An antibody Fv against a Parcubacteria protein

The starting design is an antibody Fv whose loops lie across a largely helical surface of its target, the tetrapyrrole biosynthesis glutamyl-tRNA reductase dimerisation domain-containing protein from the Parcubacteria group.

Target: MTQNSDLLKKNILVELGLQDLAHERQLELLNKMSDLIQKRVLLRVIKSLSVAEKEEFDKLLGKENPQEIYRYLIAKVPNIEEITDEEVINFKEEIIEHVKSLNF

Starting design: VH: EVQLVESGAEVKKPGSSVKVSCKASGDTSRRYIISWVRQAPGQGLEWMGGIISIFGVINYAQKFQGRVTITADESTSTAYMELSSLRSEDTAVYYCAREKLFLFGPGGFYVDTAVWGQGTTVTVSS VL: QSALTQPASVSGSLGQSVTISCTGSSSDFGSGVYISWYQQHPGKAPNLMIYDTYRIPGVSNRFSGSKSGNTASLTISGLQAEDEADYYCSSLSLFSPEVFGGGTKLTVL

Predicted starting complex, target first:
């Protein structure tokens, strides 16, 4: 649908007016945004798992093997890619709207 | 499954510009990193810049700041790198690379695959 | 500026093991920074072998990566003729420029 014209418009730092912050500060904010998105995805994933599956998933998280975590989620949460995309989009829209409401 | 095909070789004069395309085919996630890396004859790999799709962030190597422009067209799954004010030392093979992001990993993300284009030879001669 | 340092060349006989080192600054090895290893045969694009310390699916278990302090290592065991290639380390963080090492030419004797 949308051509290439929207990519720069979707730069979250530009949309928030933060592109002129010091580089280290920009990195901190982007990392925090990434962490928050992961948390939102995790909450949706956990809601879709059975009690037994939650226990399995907790063990996999503790092993710190991202390939095993990925394979498990692909197998047990068939729409994991869609959920992740939705939460990225929702987060970006929410934070942009919040900043705009503060500026009126 | 994912393949990257770059545009064909180019011969350019000093002072001109070149725009290299990189088209992804196959299963293309909307969560990715695109990188542009060049390699001069007999030399190592040099990162030029890249896109992080989830936040729309574009970074450029300081050496190329002001001369390089990286863009992407999601509707055609094609990324572009344009290098201006070409010099003879810009003669190199230009690669694009695409890495799929998976957000559950140490440090907040994980790259489980990376695919590279075949390389585009750009020759800058007087 | 910070660059990743690799030996220019290493060699080993068929069946032996070799280790290629990659050393950088604390920012090249800081939190949220991943060290990756690429293999490049002549005339070919680089191929990702190791992401941080994790072997990419399909890569032989003869290849292993480790890191400690400001040094990452690629170890190739049971050397085979096709392992003769250039090897690059890189440091990658999600939001910062990627940094490549100078590359190491592996010769299999």
């Amino acid at each position: 649908m949308t051509q290439n014209s929207d990519l720069l418009k979707k730069n979250i730092l530009v949309e928030l007016g933060l592109q002129d912050l010091a580089h280290e500060r920009q990195l901190e904010l982007l990392n925090k945004m990434s962490d928050l998105i992961q948390k939102r995805v995790l909450l949706r994933v956990i809601k879709s798992l059975s009690v037994a599956e939650k226990e399995e998933f907790d063990k996999l998280l503790g092993k710190e093997n991202p390939q095993e975590i990925y394979r498990y989620l692909i197998a047990k949460v068939p729409n994991i890619e869609e959920i992740t995309d939705e939460e990225v989009i929702n987060f970006k829209e929410e934070i942009i709207e919040h900043v705009k409401s503060l500026n009126f | 499954e994912v393949q990257l095909v770059e545009s064909g070789a180019e011969v350019k004069k000093p002072g001109s510009s070149v725009k290299v395309s990189c088209k992804a085919s196959g299963d293309t996630s909307r969560r990715y990193i695109i990188s542009w890396v060049r390699q001069a004859p007999g030399q190592g790999l040099e990162w030029m810049g890249g896109i992080i799709s989830i936040f729309g962030v574009i970074n450029y190597a300081q050496k190329f700041q002001g001369r390089v422009t990286i863009t992407a067209d999601e509707s055609t799954s094609t990324a572009y790198m344009e290098l201006s004010s070409l010099r003879s030392e810009d003669t190199a093979v230009y690669y694009c690379a695409r890495e799929k992001l998976f957000l559950f990993g140490p440090g907040g993300f994980y790259v489980d695959t990376a695919v590279w284009g075949q390389g585009t030879t750009v020759t800058v001669s007087s | 500026q910070s660059a990743l340092t690799q030996p220019a060349s290493v060699s080993g006989s068929l069946g032996q093991s070799v280790t290629i080192s990659c050393t950088g600054s604390s920012s090249d090895f800081g939190s949220g920074v991943y060290i990756s290893w690429y293999q490049q045969h002549p005339g070919k694009a680089p191929n990702l072998m190791i992401y941080d310390t994790y072997r990419i699916p399909g890569v032989s278990n003869r290849f292993s990566g480790s890191k400690s302090g400001n040094t990452a290592s690629l170890t190739i065991s049971g050397l085979q003729a096709e392992d003769e290639a250039d090897y690059y380390c890189s440091s990658l963080s999600l939001f910062s420029p990627e940094v490549f090492g100078g590359g190491t030419k592996l010769t299999v004797l």

All structures and outcomes here are computed, and none has been confirmed by experiment. Binder residues carry VH or VL and are numbered sequentially along each chain, not by an antibody scheme; residues without a prefix are the target's.

CDR-H3 sits in the middle, with VH Phe102 and VH Phe104 against a hydrophobic patch around Val41, Tyr70 and Leu73. VH Phe55 of CDR-H2 settles between Ile12 and the helix bearing Leu30, while VH Arg31 and VH Lys100 face the acidic Glu81. The light chain reaches the target near Pro66 and Leu30.

The first variant is VH Gly56Gln + VH Pro106Met. The glycine grazes Leu7, Lys10 and Asn11, and the proline rests on Pro66. Introduced into the binder, the pair leaves predicted affinity about the same. The glutamine lies against Lys9 and Lys10, its backbone bonding to Asn11, and the methionine reaches Ile69. These contacts bring no net gain, so the start remains the running best.

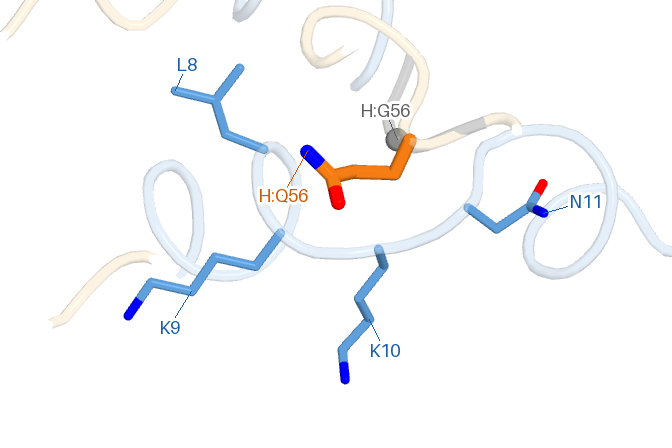
VH Gly56Gln beside Lys9, Lys10 and Asn11, with the old residue gray, the new one orange and the target's residues blue. In every panel, a dashed line is a polar contact in that particular model; only those that persist from model to model count as bonds in the text.

VH Lys100Trp replaces a lysine that hydrogen-bonds to Tyr70 and forms a salt bridge with Glu81. Binding-wise, the variant is predicted to be severely impaired. The complex cannot be placed reliably, so there are no new contacts to read. Lost charge and added bulk are both plausible causes.

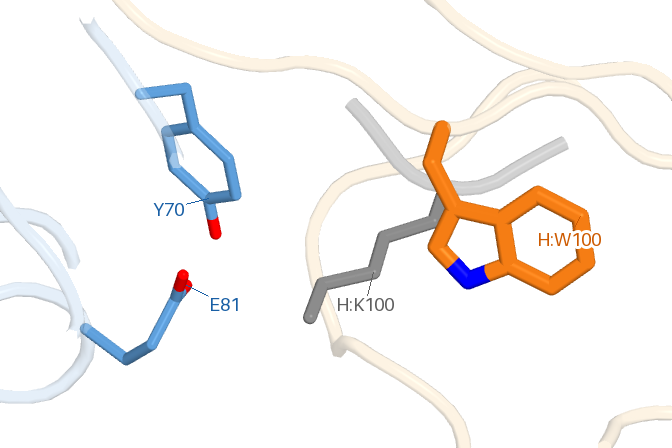
VH Lys100Trp with Tyr70 and Glu81.

VH Phe102Met removes a ring lying against Ile69, Tyr70 and Leu73. If it is made, the binder is expected to bind about equally well. Methionine keeps only Tyr70, but VH Leu103 takes over Val41 from VH Phe104, which picks up Gln38. That repacking may compensate. The running best is unchanged.

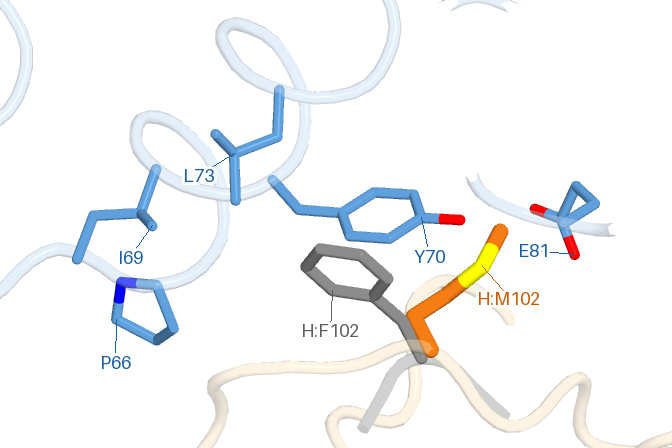
VH Phe102Met among Ile69, Tyr70 and Leu73.

In VH Leu103Met + VL Phe95Gln, the outgoing leucine touches Thr84, and the phenylalanine Leu30 and Asn31. This form is predicted to grip the target more tightly and becomes the running best. The methionine spans Ile37 and Thr84, while the glutamine lies against Leu27. A flexible, unbranched chain may suit the gap between helices, though this variant alone cannot divide the credit.

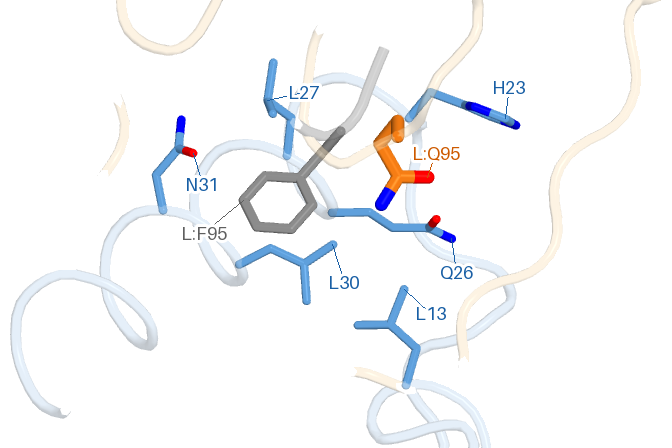
VL Phe95Gln with Gln26, Leu27, Leu30 and Asn31.

VH Arg31Ile + VL Ser31Asn replaces an arginine that pairs with Glu81 and Asp85 and leans on Thr84, along with a serine that brushes Asn31. Together they give a computed affinity that is roughly conserved, and neither is kept. Both new residues make only glancing contact. The contacts do not explain why losing the salt bridges costs so little.

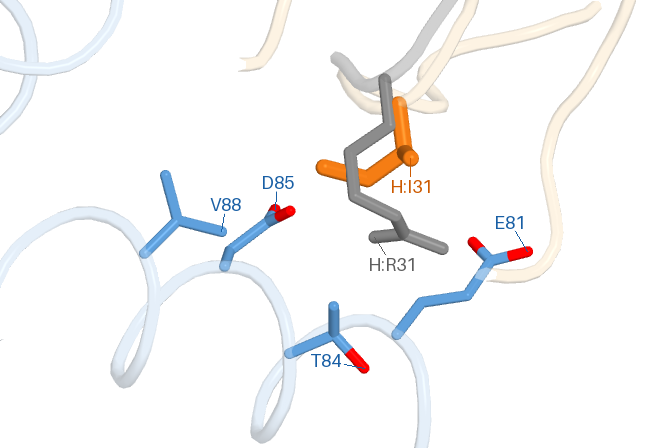
VH Arg31Ile with Glu81, Thr84, Asp85 and Val88.

VH Gly56Leu adds a side chain where glycine skims Lys92 and the stretch from Leu8 to Asn11. In modelled binding, the variant is impaired. Leucine meets Lys9 and Lys10, while neighbouring VH Phe55 loses Ser34. A branched hydrophobe probably suits this polar edge poorly and may nudge the adjacent ring.

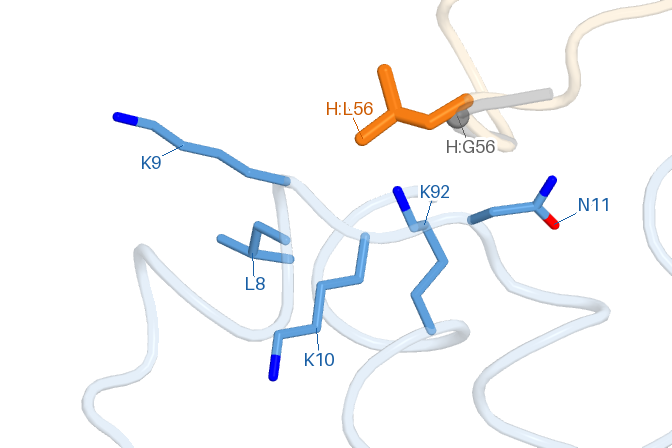
VH Gly56Leu beside Lys9, Lys10, Asn11 and Lys92.

VH Ser53Val changes a serine that only just reaches Leu8. With this substitution, the binder is predicted to bind worse. Valine has the same marginal contact, so the interface offers no explanation; an effect on the shape of CDR-H2 is possible.

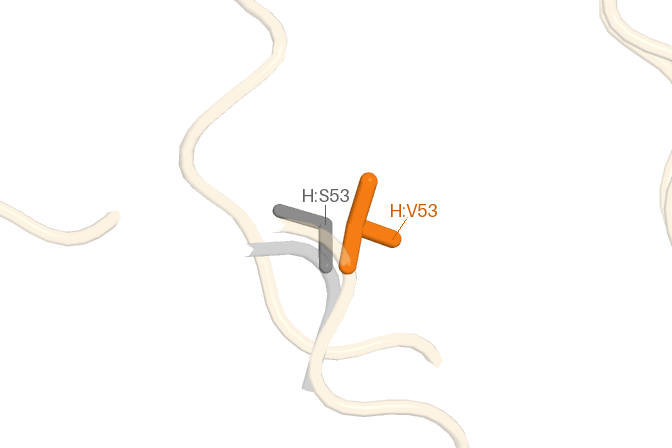
VH Ser53Val, with no target residue near enough to draw.

VH Met103Tyr exchanges the methionine lying between Ile37 and Thr84. The tyrosine form is predicted to hold the target less tightly. It keeps both partners and adds Gln38 and Val88, but touching more need not mean fitting better: a rigid ring may crowd this space.

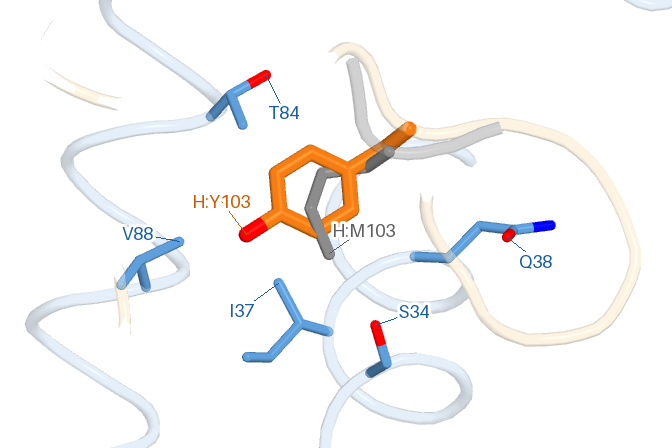
VH Met103Tyr among Ile37, Gln38, Thr84 and Val88.

VH Gly108Thr + VL Ile56Gln alters two lightly engaged residues, the glycine near Ser34 and Gln38 and the isoleucine near Gln67. Introduced together, they improve predicted affinity, and both join the running best. The threonine rests against Asn31, and its backbone hydrogen-bonds to Ser34 and Gln38. The backbones of VH Gly107 and VL Ser31 gain bonds to Gln38 and Asn31, respectively. VL Gln56 stays peripheral, so the new contacts centre on CDR-H3, although neither substitution is tested alone.

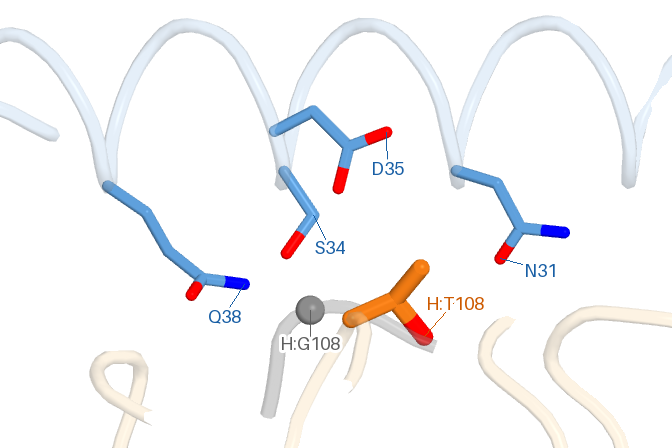
VH Gly108Thr with Asn31, Ser34, Asp35 and Gln38.

VH Phe55Pro replaces a ring nestled among Ile12, Leu30, Met33, Ser34 and Ile37, at a residue whose backbone bonds to that of Ile12. Binding-wise, the variant is computed to be impaired. Proline touches only Lys9, and the binder shifts: VH Arg31 lets go of Glu81 as VH Ser29 picks it up and VH Arg30 pairs with Asp85. Proline lacks both the large ring and a backbone NH, which likely undoes the anchor.

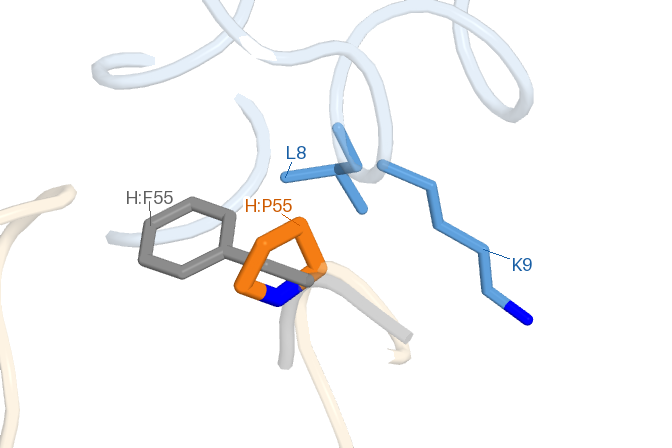
VH Phe55Pro near Leu8 and Lys9, with the old binder superimposed on the new pose.

In VH Met103Phe + VH Pro106Ser, the methionine starts against Ser34, Ile37 and Thr84, and the proline against Pro66. If both are made, the binder is expected to bind far worse. Phenylalanine trades Ile37 for Gln38 and Val88, and serine merely grazes Asp35. The backbone bonds from VH Gly107 to Gln38 and VH Thr108 to Ser34 disappear. Aromatic bulk, a loop loosened without its proline, or both could be responsible.

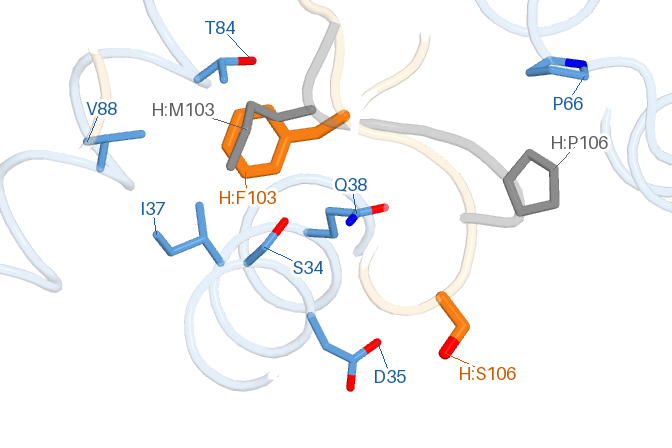
VH Met103Phe + VH Pro106Ser with Ile37, Gln38, Pro66 and Thr84.

VL Gln95Phe restores the original residue where glutamine now hydrogen-bonds to Gln26 and the His23 backbone and touches Leu27 and Leu30. This form is predicted to grip less tightly. The ring lies over Leu30, Asn31 and Ser34, and VH Thr108 loses Asn31. The isolated reversion supports the glutamine, probably because it makes polar bonds that phenylalanine cannot.

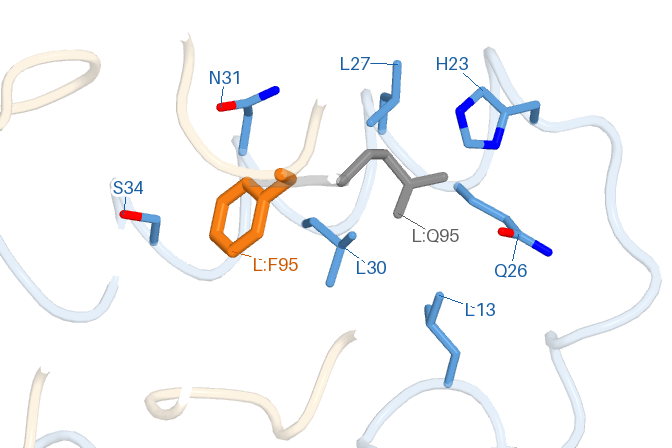
VL Gln95Phe with His23, Gln26, Leu30 and Asn31.

VH Tyr110Gln replaces a tyrosine that covers Pro66 and Gln67 and hydrogen-bonds to the latter. Introduced into the binder, it badly compromises predicted affinity. Glutamine retains only Pro66, and the bonds from VH Gly107 to Gln38 and VH Thr108 to Ser34 are lost. The ring may brace CDR-H3 as well as touch the target.

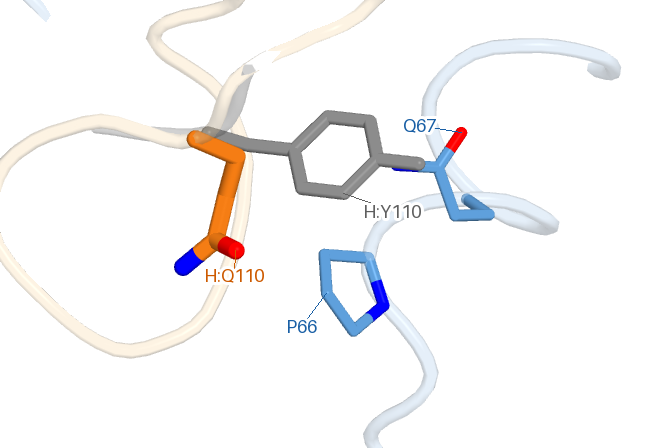
VH Tyr110Gln beside Pro66 and Gln67.

VH Gly107Asn changes a glycine whose backbone bonds to Gln38. In predicted binding, the variant is improved, and it becomes the running best. Asparagine keeps that bond, VH Phe102 gains Pro66, and both VH Tyr110 and VL Arg55 release Gln67. These contacts hardly explain the gain. Asparagine tolerates many of glycine's turn geometries with less freedom, so it may steady the loop.

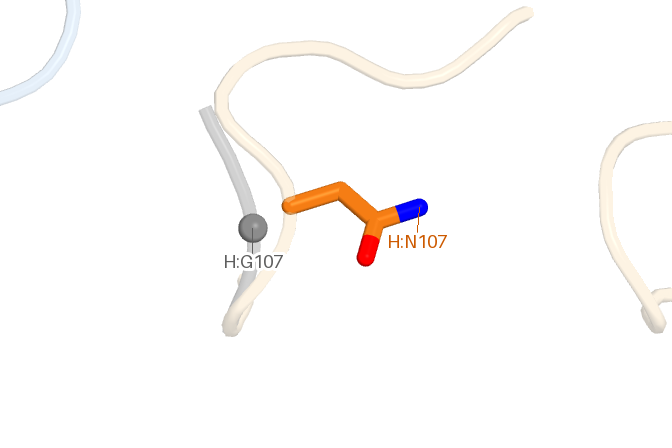
VH Gly107Asn, with no target residue close enough to be shown.

VH Gly56Gln + VL Tyr54Ile replaces the glycine skirting Lys10 and Asn11 and a tyrosine resting on Pro66. If both are made, the binder is predicted to bind far worse. No trustworthy arrangement of the complex emerges. The glutamine was tolerated earlier, so suspicion falls on losing the tyrosine, but that earlier variant had a different partner substitution and background.

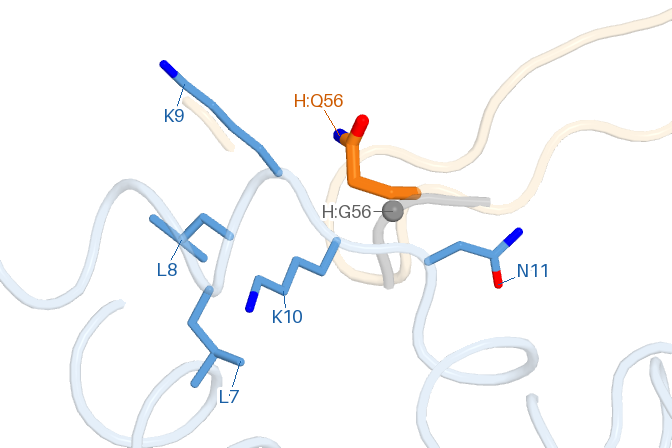
VH Gly56Gln alongside Leu7 through Asn11.

VH Arg31Asn + VL Val33Ile changes the arginine paired with Glu81 and Asp85 and a valine at the fringe of Leu27. This form is modelled to grip far less tightly. Asparagine only brushes Thr84 and Asp85, isoleucine settles against Leu27, and both VH Thr108 and VL Ser31 lose hydrogen bonds to Asn31. Since an earlier variant gave up the arginine at little cost, lost charge alone is a doubtful explanation; the disturbance at Asn31 may matter too.

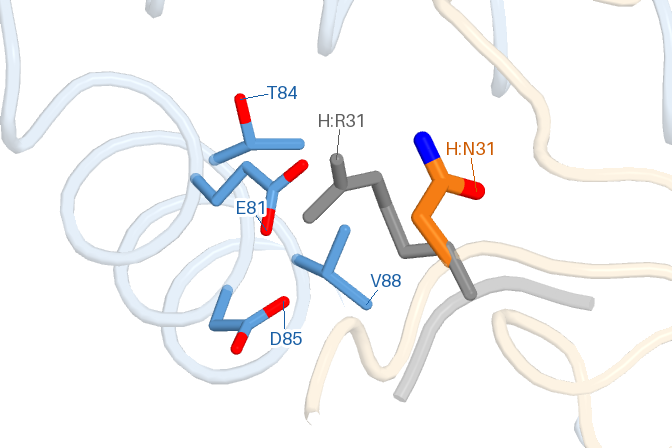
VH Arg31Asn with Glu81, Thr84 and Asp85.

VL Gln56Ile + VL Gln95Phe returns the light chain to its starting sequence. The former glutamine has no steady contact, while the latter touches His23 and Leu27 and bonds to Gln26. Together the reversions compromise computed affinity. Isoleucine grazes Gln67, phenylalanine covers Leu30, Asn31 and Ser34, and VH Thr108 again loses Asn31, suggesting that ring and threonine compete for it.

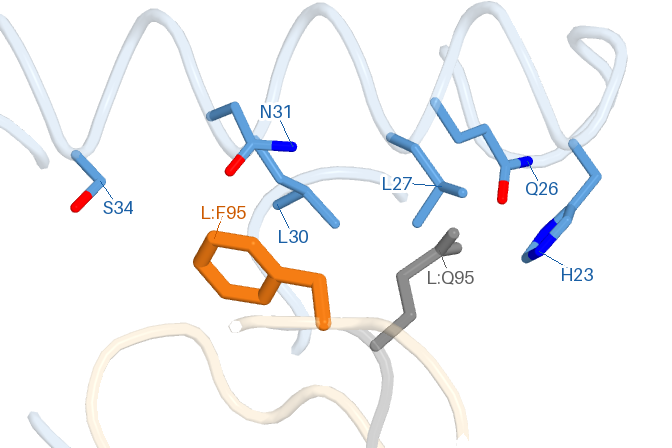
VL Gln95Phe among His23, Gln26, Asn31 and Ser34.

VL Gln95Phe alone removes those same contacts with His23, Gln26 and Leu27 while leaving VL Gln56 in place. Binding-wise, this variant is predicted to be severely impaired. The ring meets Leu27, Leu30 and Asn31, and the bond from VH Thr108 to Asn31 breaks, consistent with that competition. The double reversion fared less badly, which gives no reason to think VL Gln56 itself helps.

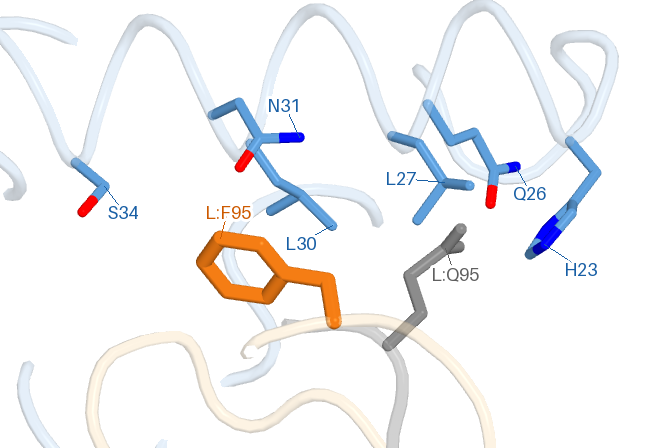
VL Gln95Phe with Gln26, Leu27, Leu30 and Asn31.

The overall best is VH Leu103Met + VH Gly107Asn + VH Gly108Thr + VL Ile56Gln + VL Phe95Gln. It is predicted to bind far better than the start, with a confidently modelled interface.

Final design: VH: EVQLVESGAEVKKPGSSVKVSCKASGDTSRRYIISWVRQAPGQGLEWMGGIISIFGVINYAQKFQGRVTITADESTSTAYMELSSLRSEDTAVYYCAREKLFMFGPNTFYVDTAVWGQGTTVTVSS VL: QSALTQPASVSGSLGQSVTISCTGSSSDFGSGVYISWYQQHPGKAPNLMIYDTYRQPGVSNRFSGSKSGNTASLTISGLQAEDEADYYCSSLSLQSPEVFGGGTKLTVL

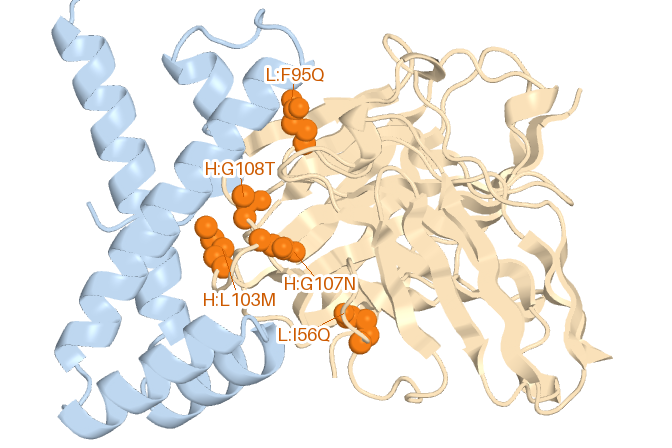
The whole final complex, target pale blue and binder pale orange, with side chains that differ from the start as orange spheres.

Against this target, the predictions favor hydrophobic anchors combined with polar contacts along the stretch from His23 to Gln38. VH Phe55 lies among Ile12, Leu30, Met33 and Ile37, and VH Phe104, never varied, covers Val41, Leu73 and Ile80. Beside Pro66 they favor tyrosine at VH 110 and, less certainly, at VL 54. Flexible methionine suits VH 103, while VH 102 accepts phenylalanine or methionine. The favored polar residues are lysine at VH 100 facing Glu81, glutamine at VL 95 facing Gln26, asparagine at VH 107 and probably threonine at VH 108 by Asn31. The salt bridges of VH Arg31 appear dispensable in at least one setting.

The predictions argue against aromatic rings at VH 103, phenylalanine at VL 95, tryptophan at VH 100, proline at VH 55, valine at VH 53 and leucine at VH 56. Extra contact does not reliably pay, and the favored designs preserve the hydrogen bonds from CDR-H3 to Asn31, Ser34 and Gln38.